# Substitutions in a nanobody against a bacterial sulfurtransferase

The target was a bacterial rhodanese-related sulfurtransferase, or possibly one domain of it. All structures and binding outcomes here came from prediction, not experiment.

Target sequence: MKNLALRLQALLIELSDGEWEHGAGITIENIDNPGWSIRLALTGTPLSELKVDEVFHDRSDFDWIHARVASRAPDKILEITCGPNNLEEAFTLFFQLLAPHLGVLQDLD

Starting nanobody: QVQLQESGGGLVQPGGSLRLSCAASGLYFGLYIVSWYRQAPGKERELVATTNRIGSKTQYADSVKGRFTISRDNAKNTVSLQMNSLKPEDTAVYYCNLRLISSSDDENYWGQGTQVTVSS

Modelled complex:
């Protein structure tokens, strides 16, 4: 993923409004099977009505990706999880889903 | 609609064996941590065995280690509990439980349970 750090910075700056960044915000963490989780709070942002068809590509034990928008009251969350070696794929999908809705991301290659 | 169905319970003599099965539908089974719990009359429900998404890591209650084996088959959407060397204290209703690995909420599902009775 080209410019991953710059894309994350641009996303944080664009969504921060004095309130959003004190809530669920952006979370990137390992999970216990093993793998990665990327979560983005959508509520109260220009992305609040983002529609994502749920997808699960289960290719092998360590090669999988799942994406959906989930309700985590009071928040609506874009959630992408993946196997331990799928982190680049997960970020690629994450920004592909966001870029049509955020001009700042479209300007980053 | 999510459905979980346990099977394989029954009456068995001490020292005998049973194999429980739980079949899941209406969900992406590979996204769930799978566990077996049991509840004896008048007791709290207790964890018996658990396994990660692919079945590569397992944990067992001390009372069943070496006697019980959890396994899963993600292609068939099933989880099993092989119970060997059964004892009267293993008598309980056994439940399968699926907990979503990718969520911080308590998205999880329970089966209706299957009775296991160990008596002479």
């Amino acid at each position: 993923m080209k410019n991953l750090a710059l894309r994350l910075q641009a996303l944080l700056i664009e969504l921060s409004d004095g309130e959003w960044e004190h809530g669920a915000g952006i979370t990137i963490e390992n999970i216990d099977n093993p793998g990665w989780s990327i979560r983005l709070a959508l509520t109260g942002t220009p992305l609040s009505e983002l529609k994502v068809d749920e997808v699960f590509h289960d290719r092998s034990d360590f090669d999988w990706i799942h994406a959906r928008v989930a309700s985590r009251a009071p928040d609506k969350i874009l959630e992408i999880t993946c196997g331990p070696n799928n982190l680049e794929e997960a970020f690629t999908l994450f920004f592909q889903l966001l870029a049509p809705h955020l001009g700042v991301l479209q300007d980053l290659d | 609609q999510v459905q979980l169905q346990e099977s394989g319970g029954g009456l068995v003599q001490p020292g005998g064996s049973l194999r429980l099965s739980c079949a899941a539908s209406g969900l992406y089974f590979g996204l769930y941590i799978v566990s077996w719990y049991r509840q004896a009359p008048g007791k709290e429900r207790e964890l018996v065995a658990t396994t990660n998404r692919i079945g590569s890591k397992t944990q067992y209650a001390d009372s069943v280690k070496g006697r019980f084996t959890i396994s899963r088959d993600n292609a068939k959407n099933t989880v099993s509990l092989q119970m060997n060397s059964l004892k009267p204290e293993d008598t309980a209703v056994y439940y399968c439980n699926l907990r979503l690995i990718s969520s911080s909420d308590d998205e999880n599902y329970w089966g209706q349970g299957t009775q296991v009775t160990v008596s002479s």

Numbering runs sequentially along each chain, not by an antibody scheme. The nanobody initially lay across the target's strands and neighbouring loops. Its CDR1 rested against target Glu54, Phe56, Trp64 and His66. In CDR2, Arg53 formed a salt bridge with target Asp58, while CDR3 reached target Arg39, Arg68 and Arg72. Each step altered the incumbent, the best design so far, and all substitutions were in the binder.

## Step 1

Tyrosine 28 to glutamine and leucine 31 to isoleucine altered CDR1, where Tyr28 lay against target Glu54 and Phe56, and Leu31 against Phe56, Trp64 and His66. Grafting them onto the incumbent left its predicted grip about unchanged, and neither was kept. Gln28 only grazed its partners and Ile31 lost Trp64, suggesting some tolerance for lighter packing here.

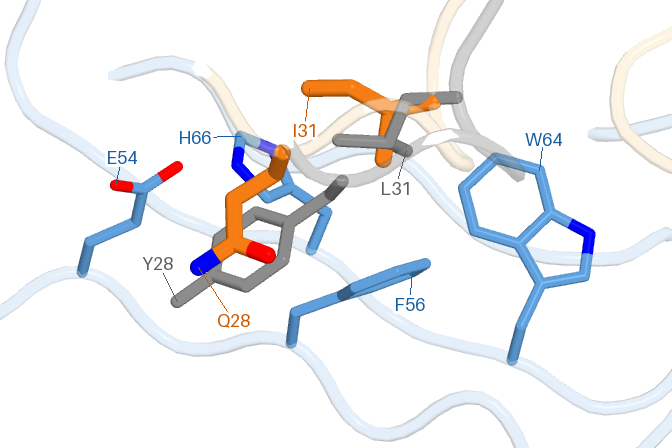
Leucine 31 to isoleucine and tyrosine 28 to glutamine beside target Glu54, Phe56, Trp64 and His66, with old side chains gray, new ones orange and target residues blue. In every panel, a dashed line is a polar contact in that particular model; the text goes by what most predictions agree on, which may be fewer bonds.

## Step 2

Glycine 30 to serine and isoleucine 33 to aspartate replaced CDR1 residues that brushed target Phe56 and target Asp32 and Asn33, respectively. Under this variant, the predicted interaction was favoured, and it became the incumbent. Ser30 hydrogen-bonded to target Asp58, and Asp33 to target Asn33. Giving these polar groups partners probably helped, though neither substitution was tested alone.

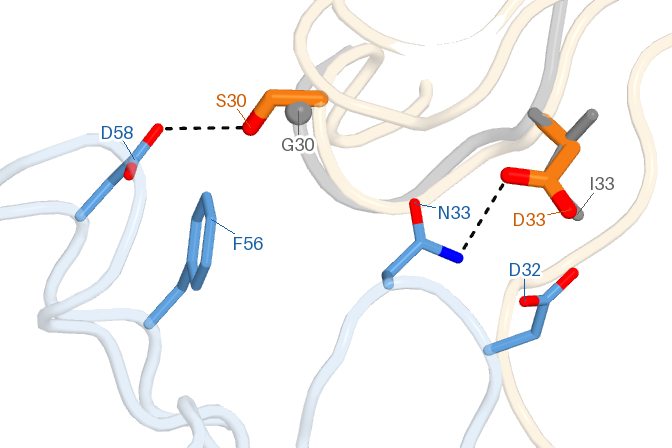
Isoleucine 33 to aspartate and glycine 30 to serine, with target Asp32, Asn33, Phe56 and Asp58.

## Step 3

Leucine 31 to valine shortened the side chain against target Phe56, Trp64 and His66, while serine 104 to alanine removed a CDR3 hydroxyl from a residue skimming target Arg39 and Arg72. The variant was expected to bind more tightly and became the incumbent. Val31 retained Phe56 and His66. Ala104 nestled against target Arg39 and Ile77, its backbone hydrogen-bonding to Arg72 and Glu79, and binder Leu100 reached target His66 and Arg68. Better seating of CDR3 may have outweighed losses elsewhere, including binder Asp33's hydrogen bond.

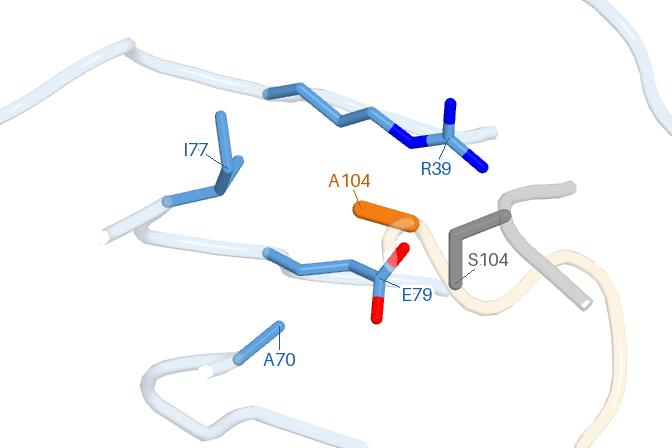
Serine 104 to alanine near target Arg39, Ala70, Ile77 and Glu79, with the old binder overlaid on the new pose.

## Step 4

Isoleucine 54 to alanine, glycine 55 to serine and serine 102 to threonine came together. In CDR2, Ile54 touched target Asp61 and Phe62, and Gly55 had no steady partner. In CDR3, Ser102 met target Ile31 and hydrogen-bonded to Arg39. Grafting these in greatly loosened the predicted grip. No reliable pose emerged, leaving the cause unresolved.

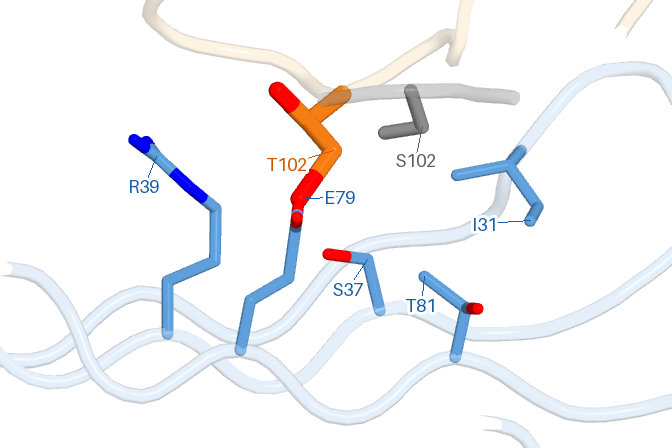
Serine 102 to threonine, with target Ile31, Ser37, Arg39, Glu79 and Thr81.

## Step 5

Glycine 55 to serine and serine 102 to threonine were tried as a pair, the former without steady contacts and the latter at target Ile31 and Arg39. The predicted interaction was strongly disfavoured. Thr102 merely grazed target Glu79 and Thr81, and binder Leu100 and Ile101 lost their packing. Threonine's extra methyl may have unseated CDR3, although Ser55 could have contributed.

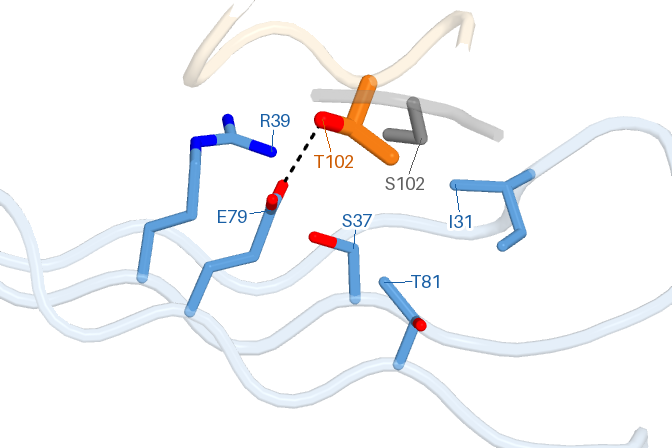
Serine 102 to threonine among target Ile31, Ser37, Arg39, Glu79 and Thr81.

## Step 6

Isoleucine 54 to alanine trimmed the side chain on target Asp61 and Phe62, and serine 56 to threonine changed a neighbour without lasting contacts. The variant was expected to bind less tightly than the incumbent. Ala54 kept only Asp61, Thr56 found no partner, and binder Asp105 lost a hydrogen bond to target Ser71. These changes did not establish which substitution was responsible.

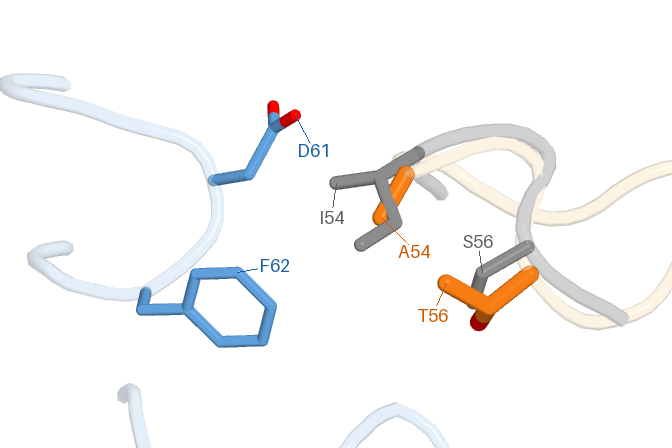
Isoleucine 54 to alanine and serine 56 to threonine, with target Asp61 and Phe62.

## Step 7

Tyrosine 32 to histidine, at a CDR1 position without steady contacts, accompanied serine 102 to threonine, at target Ile31 and Arg39. Grafting them in markedly loosened the predicted grip. His32 remained unengaged, Thr102 hydrogen-bonded to target Glu79 instead, and binder Leu100 again lost its packing. The recurrence pointed towards a poor fit for threonine.

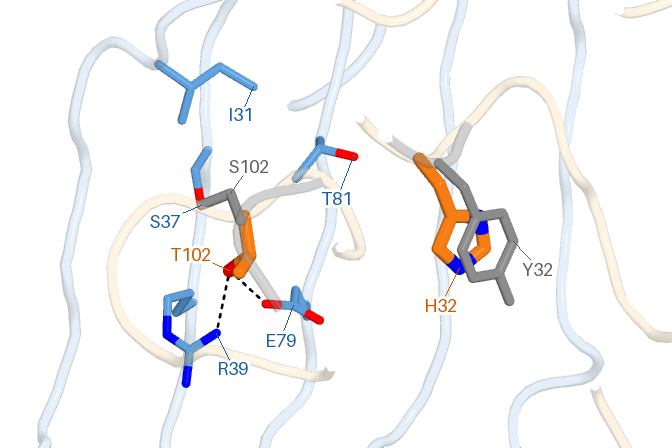
Serine 102 to threonine and tyrosine 32 to histidine, with target Ile31, Ser37, Arg39, Glu79 and Thr81.

## Step 8

This step combined valine 31 to serine, isoleucine 101 to lysine and aspartate 105 to serine. Val31 touched target Phe56 and His66, Ile101 touched target Asn33, and Asp105 formed a salt bridge with target Arg68. The predicted interaction was heavily disfavoured, and the placement was uncertain. Giving up nonpolar packing and a charge pair together was plausibly too costly.

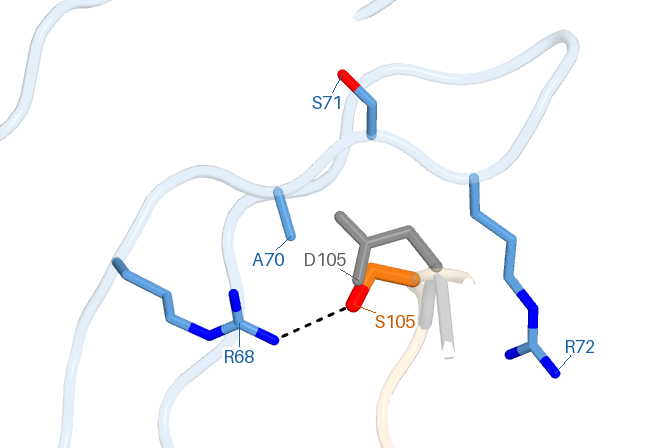
Aspartate 105 to serine, with target Arg68, Ala70, Ser71 and Arg72.

## Step 9

Tyrosine 28 to alanine removed the ring against target Glu54 and Phe56, and serine 30 to methionine removed the hydroxyl bonded to target Asp58. The variant was expected to bind far less tightly, and no dependable pose was found. Methionine could not replace that hydrogen bond, which may have compounded the lost packing.

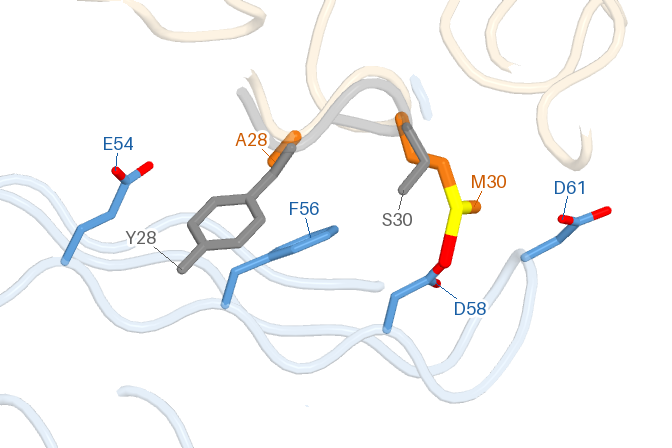
Tyrosine 28 to alanine and serine 30 to methionine, with target Glu54, Phe56, Asp58 and Asp61.

## Step 10

Leucine 100 to arginine, isoleucine 101 to phenylalanine and serine 102 to methionine enlarged CDR3 residues touching, respectively, target His66 and Arg68, Asn33, and Ile31 and Arg39. Grafting them in sharply loosened the predicted grip, leaving no trustworthy pose. Crowding was a possible cause, as was placing positive charge near the target's arginines.

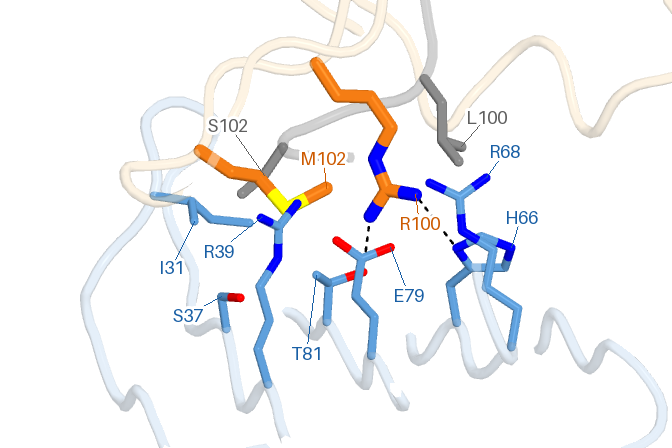
Serine 102 to methionine and leucine 100 to arginine, with target Ile31, Arg39, His66, Arg68 and Glu79.

## Step 11

Isoleucine 54 to histidine and isoleucine 101 to histidine replaced side chains resting on target Asp61 and Phe62, and on target Asn33. The predicted interaction was strongly disfavoured, with no settled placement. Flat, polar rings may have suited one or both sites poorly.

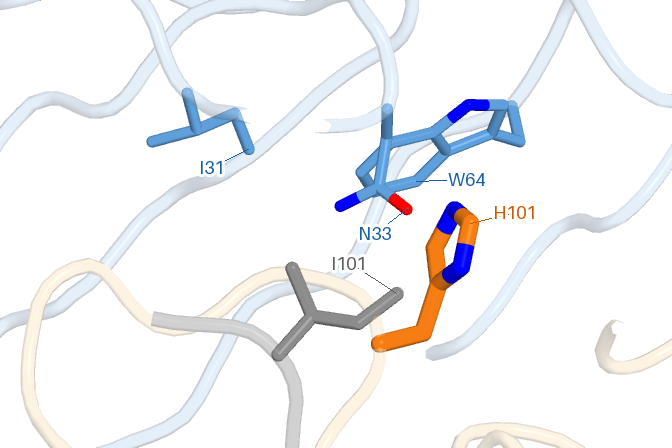
Isoleucine 101 to histidine, with target Ile31, Asn33 and Trp64.

## Step 12

Serine 30 to valine and aspartate 105 to isoleucine removed polar partners of target Asp58 and of target Arg68 and Ser71. The variant was expected to bind much less tightly. Val30 leaned on target Phe56 and Ile105 retained Ala70 and Arg72, while binder Asp33 approached the like-charged target Asp32. Nonpolar contact apparently could not repay the lost hydrogen bonds and salt bridge.

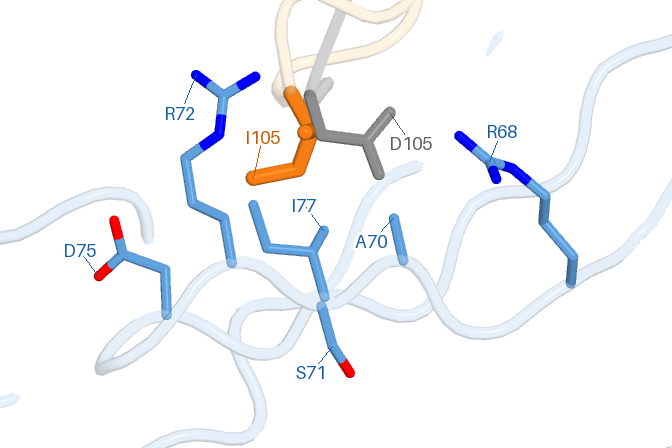
Aspartate 105 to isoleucine, with target Arg68, Ala70, Ser71 and Arg72.

## Step 13

Serine 102 to threonine, at target Ile31 and Arg39, was paired with serine 103 to alanine, which grazed target Arg39, Arg68 and Glu79. Grafting them in greatly loosened the predicted grip. Thr102 kept Ile31 and bonded to Glu79, and Ala103 only brushed target Arg72. Binder Ala104 lost its backbone hydrogen bonds, again suggesting a displaced CDR3.

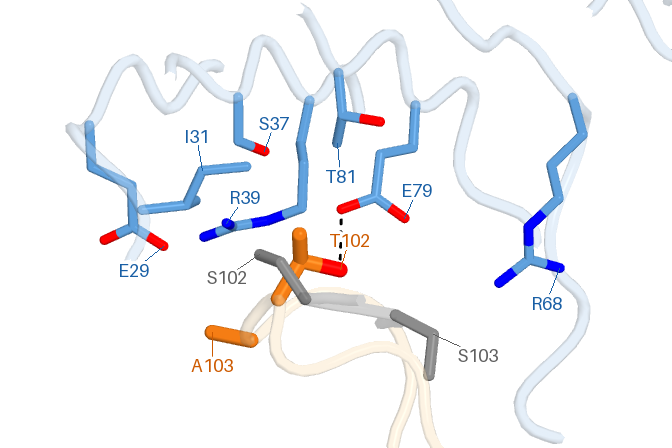
Serine 102 to threonine and serine 103 to alanine, with target Ile31, Arg39, Arg68 and Glu79.

## Step 14

Isoleucine 54 to phenylalanine added bulk at target Asp61 and Phe62, and serine 103 to arginine did so near target Arg39, Arg68 and Glu79. The predicted interaction was heavily disfavoured, and the pose was unreliable. Either residue might have been too large, and Arg103 risked repelling the target's arginines.

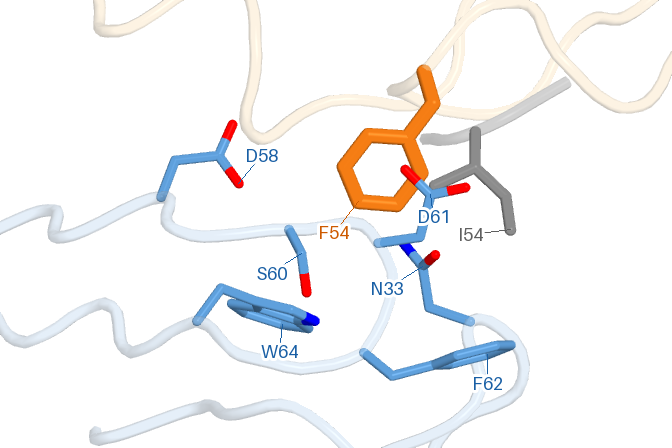
Isoleucine 54 to phenylalanine, with target Asn33, Asp61, Phe62 and Trp64.

## Step 15

Arginine 53 to glutamate accompanied isoleucine 54 to arginine. Arg53 engaged target Asn33, Asp58, Ser60 and Trp64, while Ile54 touched Asp61 and Phe62. The variant was expected to bind far less tightly and could not be placed with confidence. Reversing the charge facing target Asp58 probably turned attraction into repulsion.

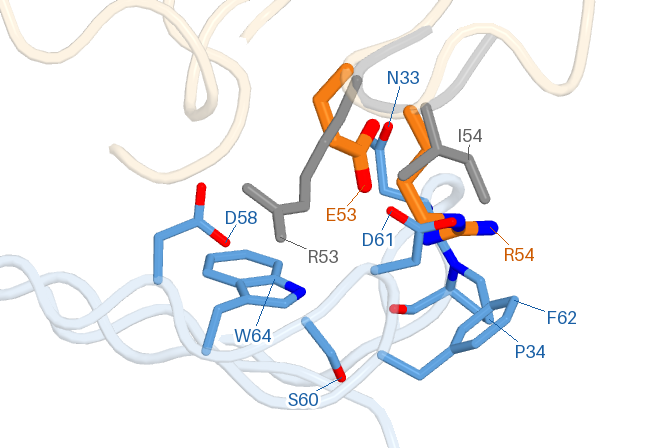
Arginine 53 to glutamate and isoleucine 54 to arginine near target Asp58, Asp61 and Trp64, with the variant overlaid on the earlier pose.

## Step 16

Tyrosine 28 to phenylalanine, arginine 53 to lysine and aspartate 105 to isoleucine altered residues at target Glu54 and Phe56, Asp58 and Trp64, and Arg68, respectively. Grafting them in severely loosened the predicted grip, and no credible pose remained. Lysine kept the charge but lacked arginine's flat hydrogen-bonding group, though losing Asp105 might have been enough.

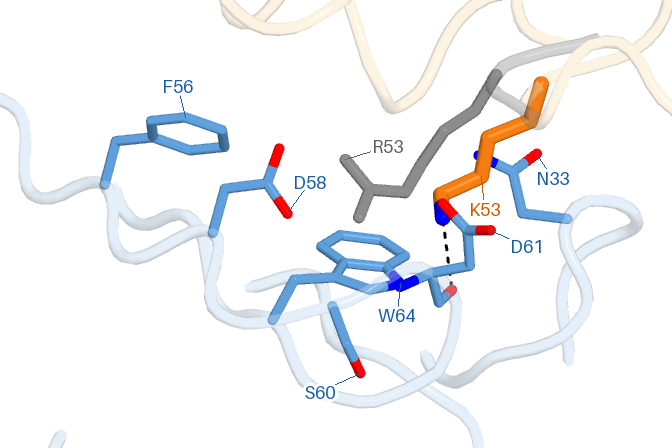
Arginine 53 to lysine, with target Asn33, Asp58, Ser60 and Trp64.

## Step 17

Valine 34 to alanine and arginine 99 to lysine, both without steady contacts, joined isoleucine 54 to alanine, at target Asp61 and Phe62. The predicted interaction was favoured, and the variant became the incumbent. Ala54 retained Asp61, while Ala34 and Lys99 stayed unengaged. Binder Asp33 and Asn52 gained hydrogen bonds to target Asn33, and binder Arg53 to the Asp61 backbone. In CDR3, Ser102 switched to target Arg68 and Glu79, and Ser103 bonded to Arg39. Since Ala54 had also appeared in poorer variants, the benefit may have come from the combination resettling the loops.

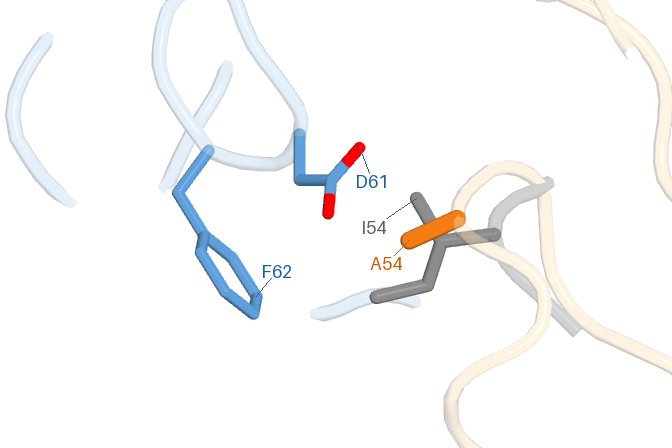
Isoleucine 54 to alanine beside target Asp61 and Phe62.

## Step 18

Serine 56 to threonine and leucine 100 to valine changed residues that skimmed target Phe62 and rested on target Arg68, respectively. The variant was expected to bind much less tightly, and its placement was doubtful. Valine may have been too short, but Thr56 had also accompanied the decline in step 6.

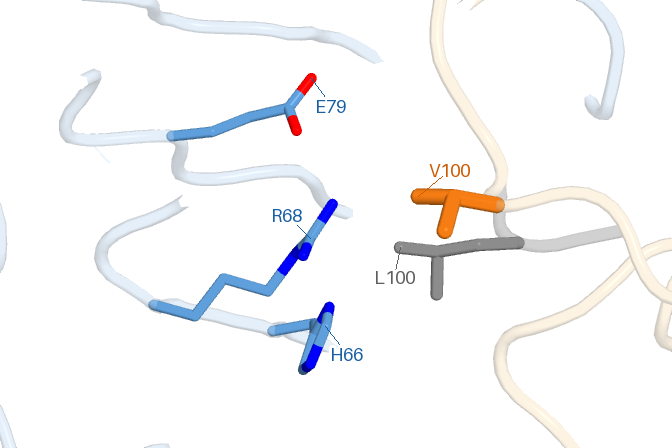
Leucine 100 to valine, with target His66, Arg68 and Glu79.

## Step 19

Asparagine 52 to aspartate and isoleucine 101 to serine both bore on target Asn33, where Asn52 bonded to the backbone and Ile101 supplied packing. The predicted interaction was strongly disfavoured, with no convincing pose. Aspartate added negative charge near an acidic loop and serine offered little nonpolar surface, and either could have mattered.

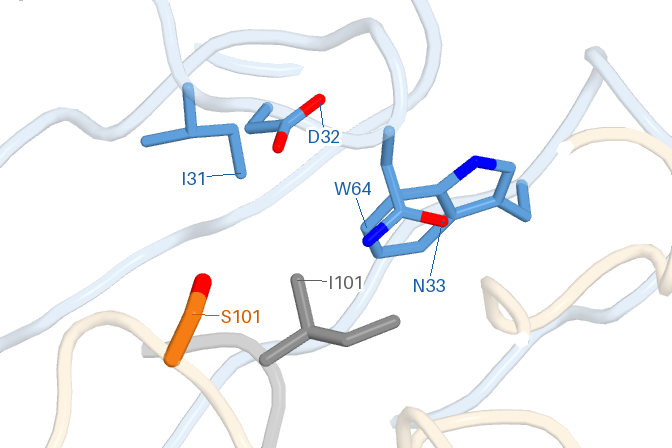
Isoleucine 101 to serine near target Ile31, Asp32, Asn33 and Trp64, with the variant overlaid on the earlier pose.

## The final design

The best design came from step 17 and also carried the substitutions of steps 2 and 3. It had a confidently modelled interface and was predicted to bind far better than the starting nanobody.

Final nanobody: QVQLQESGGGLVQPGGSLRLSCAASGLYFSVYDASWYRQAPGKERELVATTNRAGSKTQYADSVKGRFTISRDNAKNTVSLQMNSLKPEDTAVYYCNLKLISSADDENYWGQGTQVTVSS

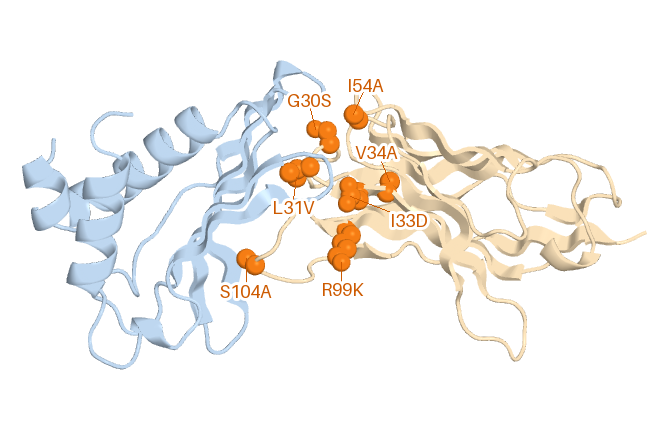
The final complex, with the target pale blue, the binder pale orange and side chains differing from the start as orange spheres.

## What the target wanted

Because substitutions came in groups, preferences at single positions remained inferences. Around the target's acidic patch, the predictions favoured binder Arg53 facing Asp58 and Trp64, Ser30 bonded to Asp58, and Lys57 paired with Asp32. Target Asn33 suited hydrogen bonds from binder Asp33 and Asn52, with packing from Ile101. Binder Tyr28 and Val31 covered target Phe56, though this patch tolerated some variation.

Along the target's arginine-rich strands, the predictions favoured binder Leu100 and a negative Asp105 at Arg68. Between them, small Ser102, Ser103 and Ala104 made side-chain and backbone hydrogen bonds to target Arg39, Arg68, Arg72 and Glu79.

The predictions argued against variants with threonine at binder position 102, bulky or positive replacements at 100 to 103, rings at 54, nonpolar residues at 30, or the loss of Arg53 or Asp105.